# Fitting an antibody to the surface of a UPF0303 protein

A surface that mixes charges, amides and greasy side chains poses a chemical problem: a binder must cover the nonpolar parts while replacing the water it strips from the polar ones. Our example is the UPF0303 protein CO731_02042, and the binder is an antibody Fv. All structures and outcomes here are computed, and none has been confirmed by experiment.

Target: MAAAEDLDKIAEQEDRLVFERFDEAVAFDIGAAIRARGLSENFPIIVYIRLWDRALFYCALPGSTVNNTEWARRKINVVRTFHRSSYRMVLQKSRTDRTFPVGDALPIDDYVLAGGGFPIRVKGVGVVGAIAVSGLPERQDHEVVVAALCAHLGIPGDELALPPVSSS

Starting antibody: VH: QVQLVQSGAEVKKPGSSVKVSCKASGYIFTFFNMNWVRQAPGQGLEWMGEIDPEDGSTYYNEKFKAKATITADKSTSTAYMELSSLRSEDTAVYYCARSQGEMRFVLDYWGQGTTVTVSS VL: DIQMTQSPSSLSASVGDRVTITCRASQDILGALNWYQQKPGKAPKLLIYYTNFLQSGVPSRFSGSGSGTDFTFTISSLQPEDIATYFCQQGYEKPWTFGGGTKVEIK

Co-folded model of the target and the binder:
Amino acid sequence: MAAAEDLDKIAEQEDRLVFERFDEAVAFDIGAAIRARGLSENFPIIVYIRLWDRALFYCALPGSTVNNTEWARRKINVVRTFHRSSYRMVLQKSRTDRTFPVGDALPIDDYVLAGGGFPIRVKGVGVVGAIAVSGLPERQDHEVVVAALCAHLGIPGDELALPPVSSS
Amino acid sequence: QVQLVQSGAEVKKPGSSVKVSCKASGYIFTFFNMNWVRQAPGQGLEWMGEIDPEDGSTYYNEKFKAKATITADKSTSTAYMELSSLRSEDTAVYYCARSQGEMRFVLDYWGQGTTVTVSS
Amino acid sequence: DIQMTQSPSSLSASVGDRVTITCRASQDILGALNWYQQKPGKAPKLLIYYTNFLQSGVPSRFSGSGSGTDFTFTISSLQPEDIATYFCQQGYEKPWTFGGGTKVEIK
């Protein structure tokens, strides 16, 4: 497992994937791009983009279920609480039961350690919302979001992609 | 430390019933579906059905719908499968297996299995 | 129901050999294909899910590939502890169905 390398890259992703502004049109463009890719690659995902006070984009692709909506909600709550991507929290906490420690005092039903949630950070403002994908392996849920943010912001995707998983 | 611990082996006569338990620990029981999988002696694996422990809703493989009743008790984090009208061909090892939360067709953790032997 | 045809049904190989097992679905399963290892007397253990993702804690000598109806499982360098029966399983449409298994033995 290359957790330390992933953590380093995720820190870079979060520092660099920063918007000048974020509104309903930006959310639609990013969500639509993820939907188009998901249809082309047959991803059984949902995409959920929200500001803290309201939802801006939701779509469900074939093969997704209400379970994916619930997991996306929980991932967004992690981002709201920690201002970190949910995959970063998975790797930092390193817990197989996918729960946060009792000492964090978080409602059990509303949080999950699972990758795929990512902060929407606006320069000079902070983290104003989150984007989540649910329905793929968690590392890939995370990477789908990052790739879409890179494309939208004009950052080459290979600069911020997680390191390749070793092969034979 | 996800663990699924199943009840012990059973020897049953034809026509009787058996209820196998699967006690879950190390995760939030209601976040993940529980599945039951059968393996007859020297044979492969057959998916029997699943339960969502949050609301008790089930989905059965049609082959086992008249044979098996799957339930869950979320207060004890325990899933159950009852087999009715046992026959010798019901002799098998029965596994519980947890669905991965986001990809429910992925069975990521398995119980140790419960051997049910049906003989006269 | 989707039929999963797994081959070979058994094989024997030496330590260090590359082992390849194939699995064919009766229809396109859109990558929803998992691989399990079952050692004698033990429960199955998930190794690979969604075609080519390794489950946590699984050694990197195990890999998967494929698309459409045709999928491949590979052990790059067979180890003594890899003696087991391997099963593929489709997750595209219920009921989930398994291949017939491949028994791997050491020569």

Numbering is sequential along each chain. Antibody residues are labelled heavy or light, and each mutant is compared with the template, the best design so far.

## 1. Heavy Y27W and light F53Y

Heavy Y27, in CDR-H1, grazes target D97, while light F53, in CDR-L2, rests on target P137 and Q140. The predicted outcome is a gain of affinity, and both edits enter the template.

Heavy W27 finds no lasting partner, and light Y53 keeps only the proline contact. These contacts do not explain the gain.

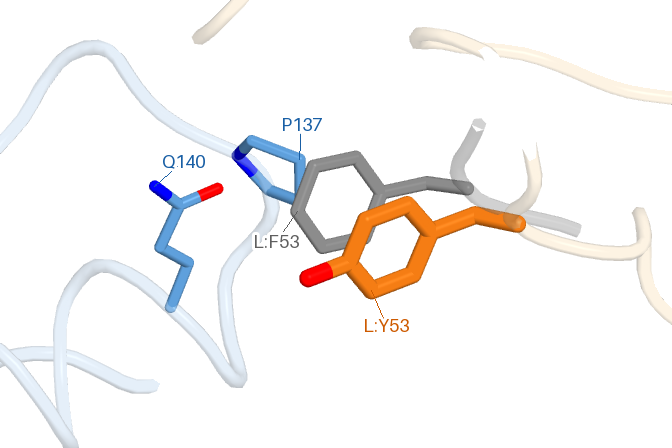
Light F53Y beside target P137 and Q140, with the old side chain gray, the new one orange and target residues blue, as in all close-ups. These views use one predicted model apiece and draw its polar contacts as dashes; a bond that most other predictions lack is treated as absent in the text.

## 2. Heavy D55S, heavy M103A and light L30N

Heavy D55, in CDR-H2, has no stable contact. Heavy M103, in CDR-H3, lies against target L136 and P137, and light L30, in CDR-L1, against target N42. Predicted affinity improves, and all three edits are kept.

Heavy S55 remains unengaged, the smaller heavy A103 retains methionine's partners, and light N30 hydrogen-bonds to the backbone of target E41. Elsewhere, heavy F105 gains target P137 as light Y53 leaves it, and heavy F31 and R104 add hydrogen bonds. The loops may settle better, though no single edit can be credited.

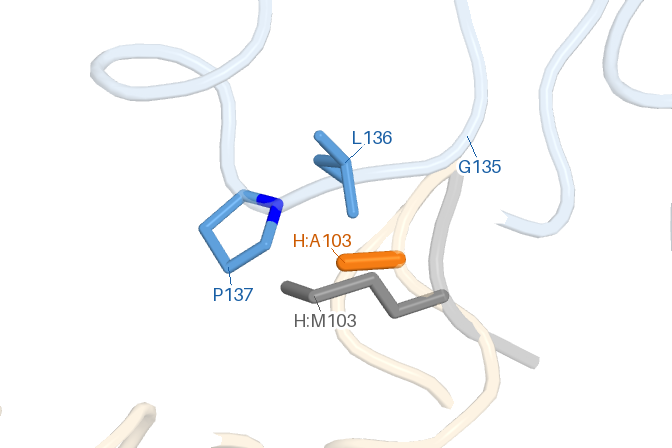
Heavy M103A with target G135, L136 and P137.

## 3. Heavy Q100G

Heavy Q100, in CDR-H3, only brushes target P137. The mutant is predicted to be a far worse binder, so the template stands.

The glycine makes no steady contact, heavy F31 loses its links to target N67 and D109, and heavy R104 loses target G63. Glycine frees the backbone, so the glutamine probably helps hold the loop in shape.

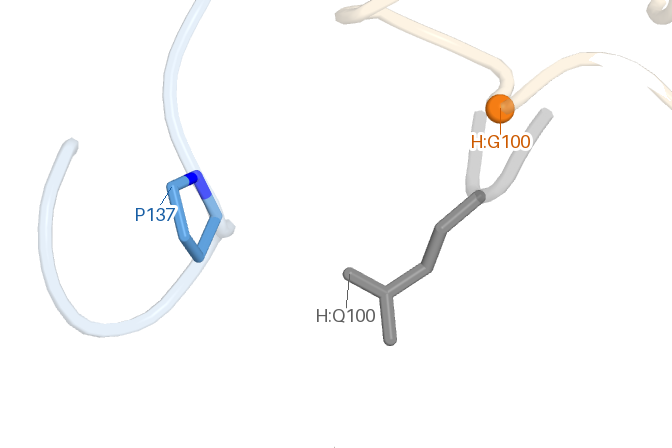
Heavy Q100G near target P137.

## 4. Heavy R104H

Heavy R104, in CDR-H3, hydrogen-bonds to the backbone of target G63 and to T65, against which it also packs. With histidine, computed binding is higher, and the edit is carried forward.

Heavy H104 lies against target T65 and N67 and hydrogen-bonds to the latter. A compact ring may suit this uncharged polar patch better than a long, flexible cation.

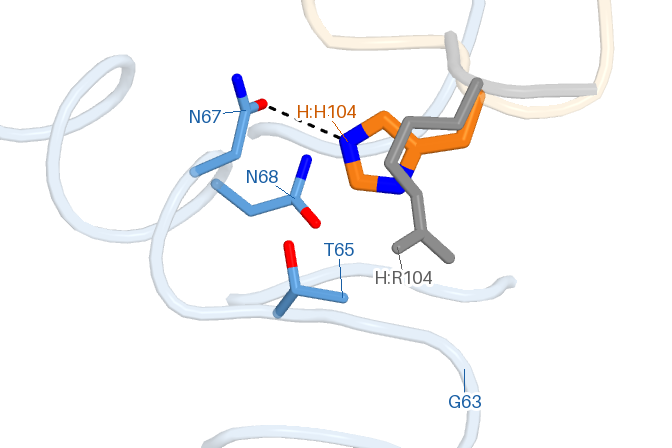
Heavy R104H among target G63, T65, N67 and N68.

## 5. Heavy G101I and E102R

In CDR-H3, heavy G101 skims target N67 and W71. Heavy E102 forms a salt bridge with target K75, packs against W71 and hydrogen-bonds to N68, S134 and G135, although the like-charged D141 is close. The modelled outcome is a large loss of binding, and both edits are dropped.

No reliable pose emerges. Arginine would put a positive charge beside target K75, and isoleucine may crowd the loop; either could be responsible.

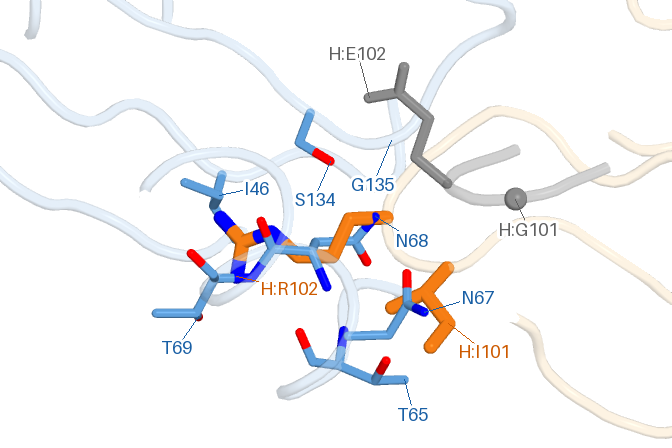
Heavy E102R and G101I laid onto the template's pose, near target N67, N68, S134 and G135.

## 6. Heavy F31L, heavy D52N and light Y92F

Heavy F31, in CDR-H1, packs against target R74 and D109, and its backbone bonds to N67 and W71. Heavy D52, in CDR-H2, hydrogen-bonds to target N67's backbone. Light Y92, in CDR-L3, touches target N42 and bonds to it through its own backbone. The modelled interface is much less stable, and the template stays.

Heavy L31 trades target D109 for packing on W71, heavy N52 and light F92 lose their hydrogen bonds, and heavy I28 leaves target T99. New bonds from heavy H104 apparently cannot offset these scattered losses.

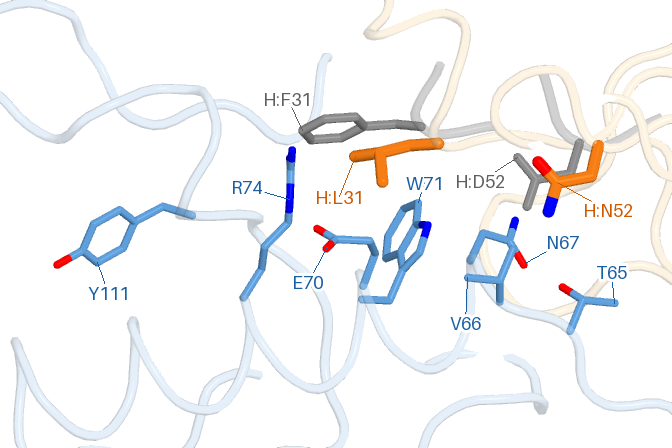
Heavy F31L and D52N near target N67, W71 and R74.

## 7. Heavy F31W, D52N and E102K

Heavy F31 leans on target R74 and D109, heavy D52 bonds to target N67, and heavy E102 pairs with target K75. The prediction is a large loss of affinity, and nothing is kept.

The complex cannot be modelled with confidence. Lysine removes the acid that target K75 pairs with, a plausible cause, but the other edits may contribute.

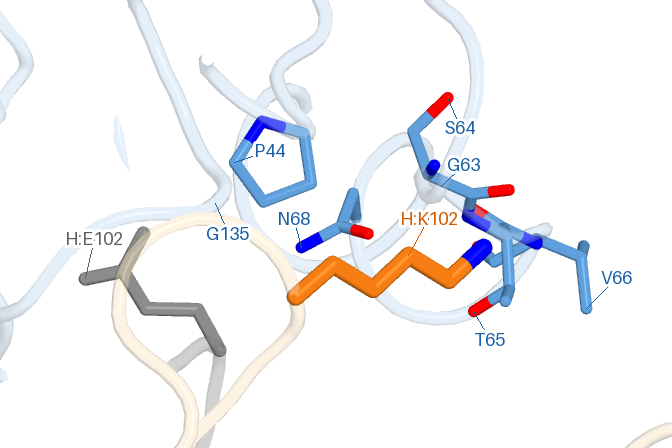
Heavy E102K overlaid on the template's pose, near target T65, N68 and G135.

## 8. Heavy E102D

This edit shortens the acid that contacts target N68, W71, K75, S134 and G135. Expected affinity improves, and the mutant becomes the template.

Heavy D102 keeps the salt bridge and the bonds to target N68 and S134, gives up G135, and now packs against S134 as well as W71. Target D141 remains close. The shorter chain may deliver the same charge with less flexibility to lose on binding.

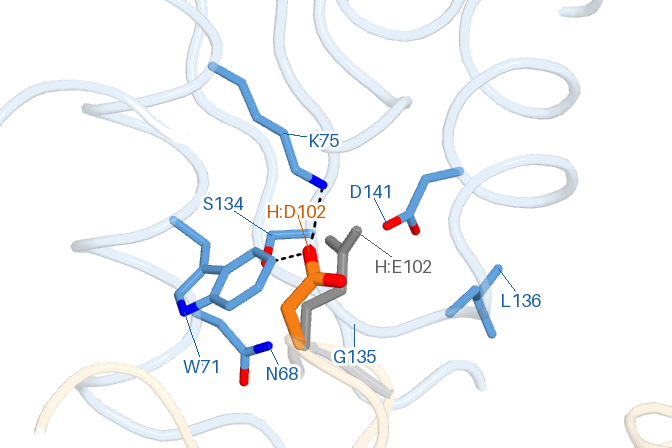
Heavy E102D with target N68, W71, K75, S134 and D141.

## 9. Light Y53W

In the current template, light Y53 hydrogen-bonds to target R139 and Q140 and packs against both, and against V165. Tryptophan makes a worse predicted binder, so tyrosine stays.

Light W53 touches target M1, R139 and V165, but the hydrogen bonds are gone. The hydroxyl seems more useful here than a larger ring.

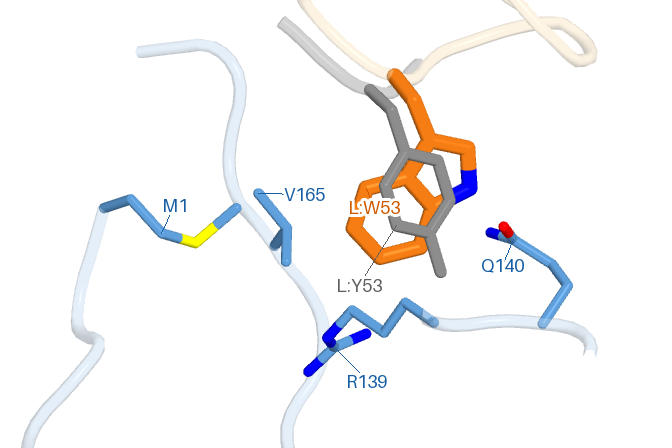
Light Y53W with target M1, R139, Q140 and V165.

## 10. Heavy F31Q, heavy D52A and light E93H

Heavy F31 covers target R74 and D109. Heavy D52 now only grazes target V66 and N67, as light E93, in CDR-L3, does target N42. Computed binding is lower, and the edits are discarded.

Heavy Q31 keeps its backbone bonds and target R74 but loses D109, while the other two positions remain marginal. Heavy N33 bonds to target N67 as heavy H104 lets go. Either the missing ring or this rearrangement could matter.

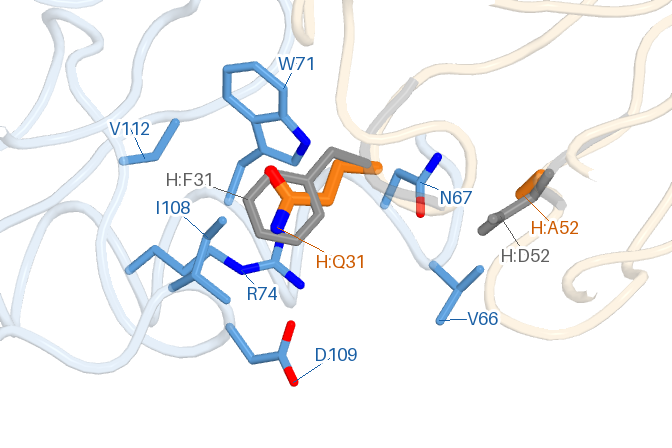
Heavy F31Q and D52A near target N67, W71, R74 and D109.

## 11. Heavy F31V, heavy D102L and light Y53D

These edits replace the ring against target R74, the acid paired with target K75, and the tyrosine bonded to target R139 and Q140. The result is a large predicted loss of binding, leaving the template unchanged.

No dependable pose is found. Leucine cannot form the salt bridge, but with both rings also removed, the cause cannot be isolated.

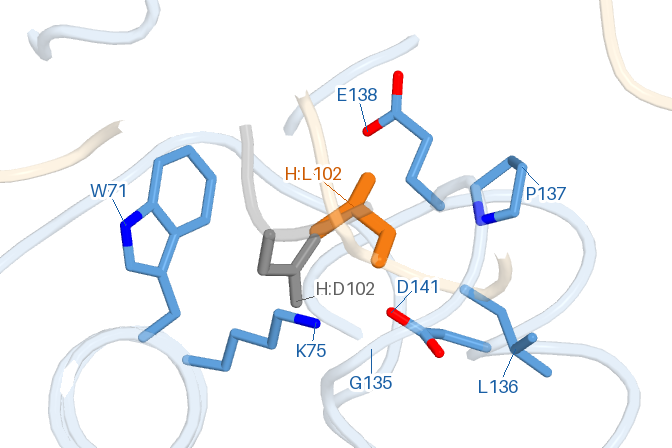
Heavy D102L laid onto the template's pose, near target W71, K75 and D141.

## 12. Heavy F105I

Heavy F105, in CDR-H3, sits against target P44, L136 and P137. The modelled interface is plausibly less stable with isoleucine, and phenylalanine is retained.

Heavy I105 scarcely reaches the prolines, and light Y53 loses its bond to target Q140. A broad ring probably spans this nonpolar patch better than a branched chain.

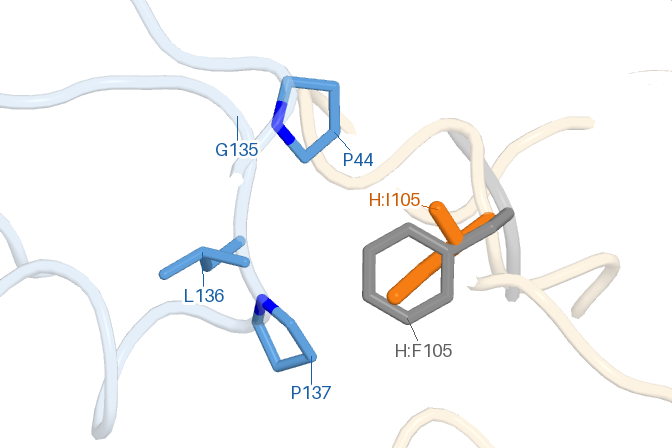
Heavy F105I with target P44, L136 and P137.

## 13. Heavy F32S, light Y49K and light Y50I

Heavy F32, in CDR-H1, packs against target W71 and R98. Light Y49, in the framework, and light Y50, in CDR-L2, both meet target P137, and Y50 also touches Q140. Predicted affinity falls sharply, and the edits are rejected.

The mutant has no trustworthy pose. Aromatic faces stack well on proline and tryptophan, so losing these rings together may remove too much packing.

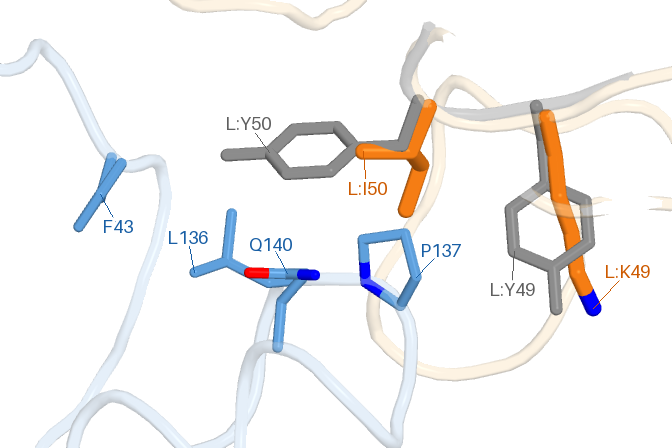
Light Y50I and Y49K overlaid on the template's pose, near target L136, P137 and Q140.

## 14. Heavy F32K and light N30R

Heavy F32 rests on target W71 and R98, while light N30 hydrogen-bonds to both the backbone and side chain of target E41. Expected affinity is greatly reduced, and the template holds.

Again the placement is uncertain. Lysine may be repelled by target R98, or arginine may be too long to reproduce asparagine's bonds.

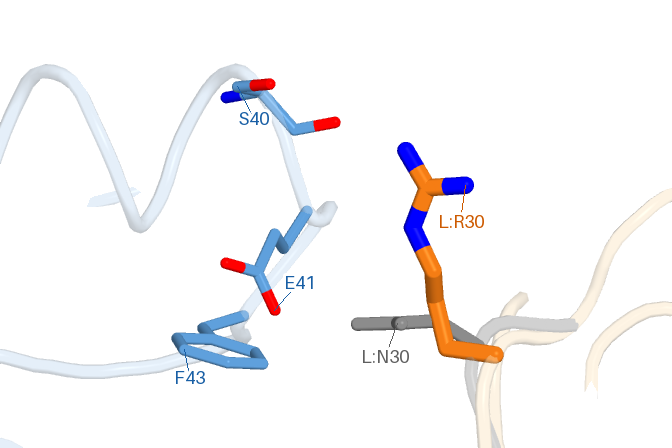
Light N30R laid onto the template's pose, beside target S40, E41 and F43.

## What the target wants

The best design is mutant 8, carrying heavy Y27W, D55S, E102D, M103A and R104H with light L30N and F53Y. It has a confidently modelled interface and is predicted to bind far better than the starting antibody.

Final antibody: VH: QVQLVQSGAEVKKPGSSVKVSCKASGWIFTFFNMNWVRQAPGQGLEWMGEIDPESGSTYYNEKFKAKATITADKSTSTAYMELSSLRSEDTAVYYCARSQGDAHFVLDYWGQGTTVTVSS VL: DIQMTQSPSSLSASVGDRVTITCRASQDINGALNWYQQKPGKAPKLLIYYTNYLQSGVPSRFSGSGSGTDFTFTISSLQPEDIATYFCQQGYEKPWTFGGGTKVEIK

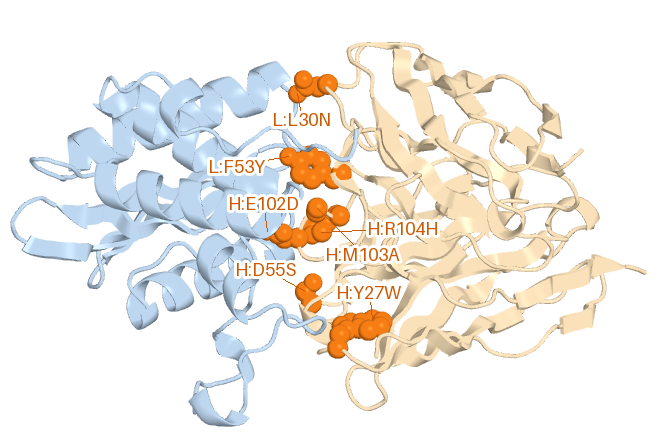
The final complex, with the target pale blue, the binder pale orange and side chains that differ from the start as orange spheres.

The predictions favor an acid at heavy 102, preferably aspartate, facing target K75. Around it they favor glutamine over glycine at heavy 100, histidine at heavy 104 for target T65 and N67, and phenylalanine at heavy 105 for the proline-rich patch. Alanine suffices at heavy 103. On the light chain, Y53 supplies hydrogen bonds to target R139 and Q140, and N30 to target E41.

On the weaker evidence of combined edits, the predictions also favor keeping the rings of heavy F31 and F32 and light Y49 and Y50, and avoiding basic or nonpolar side chains at heavy 102. Single edits argue against tryptophan at light 53 and isoleucine at heavy 105.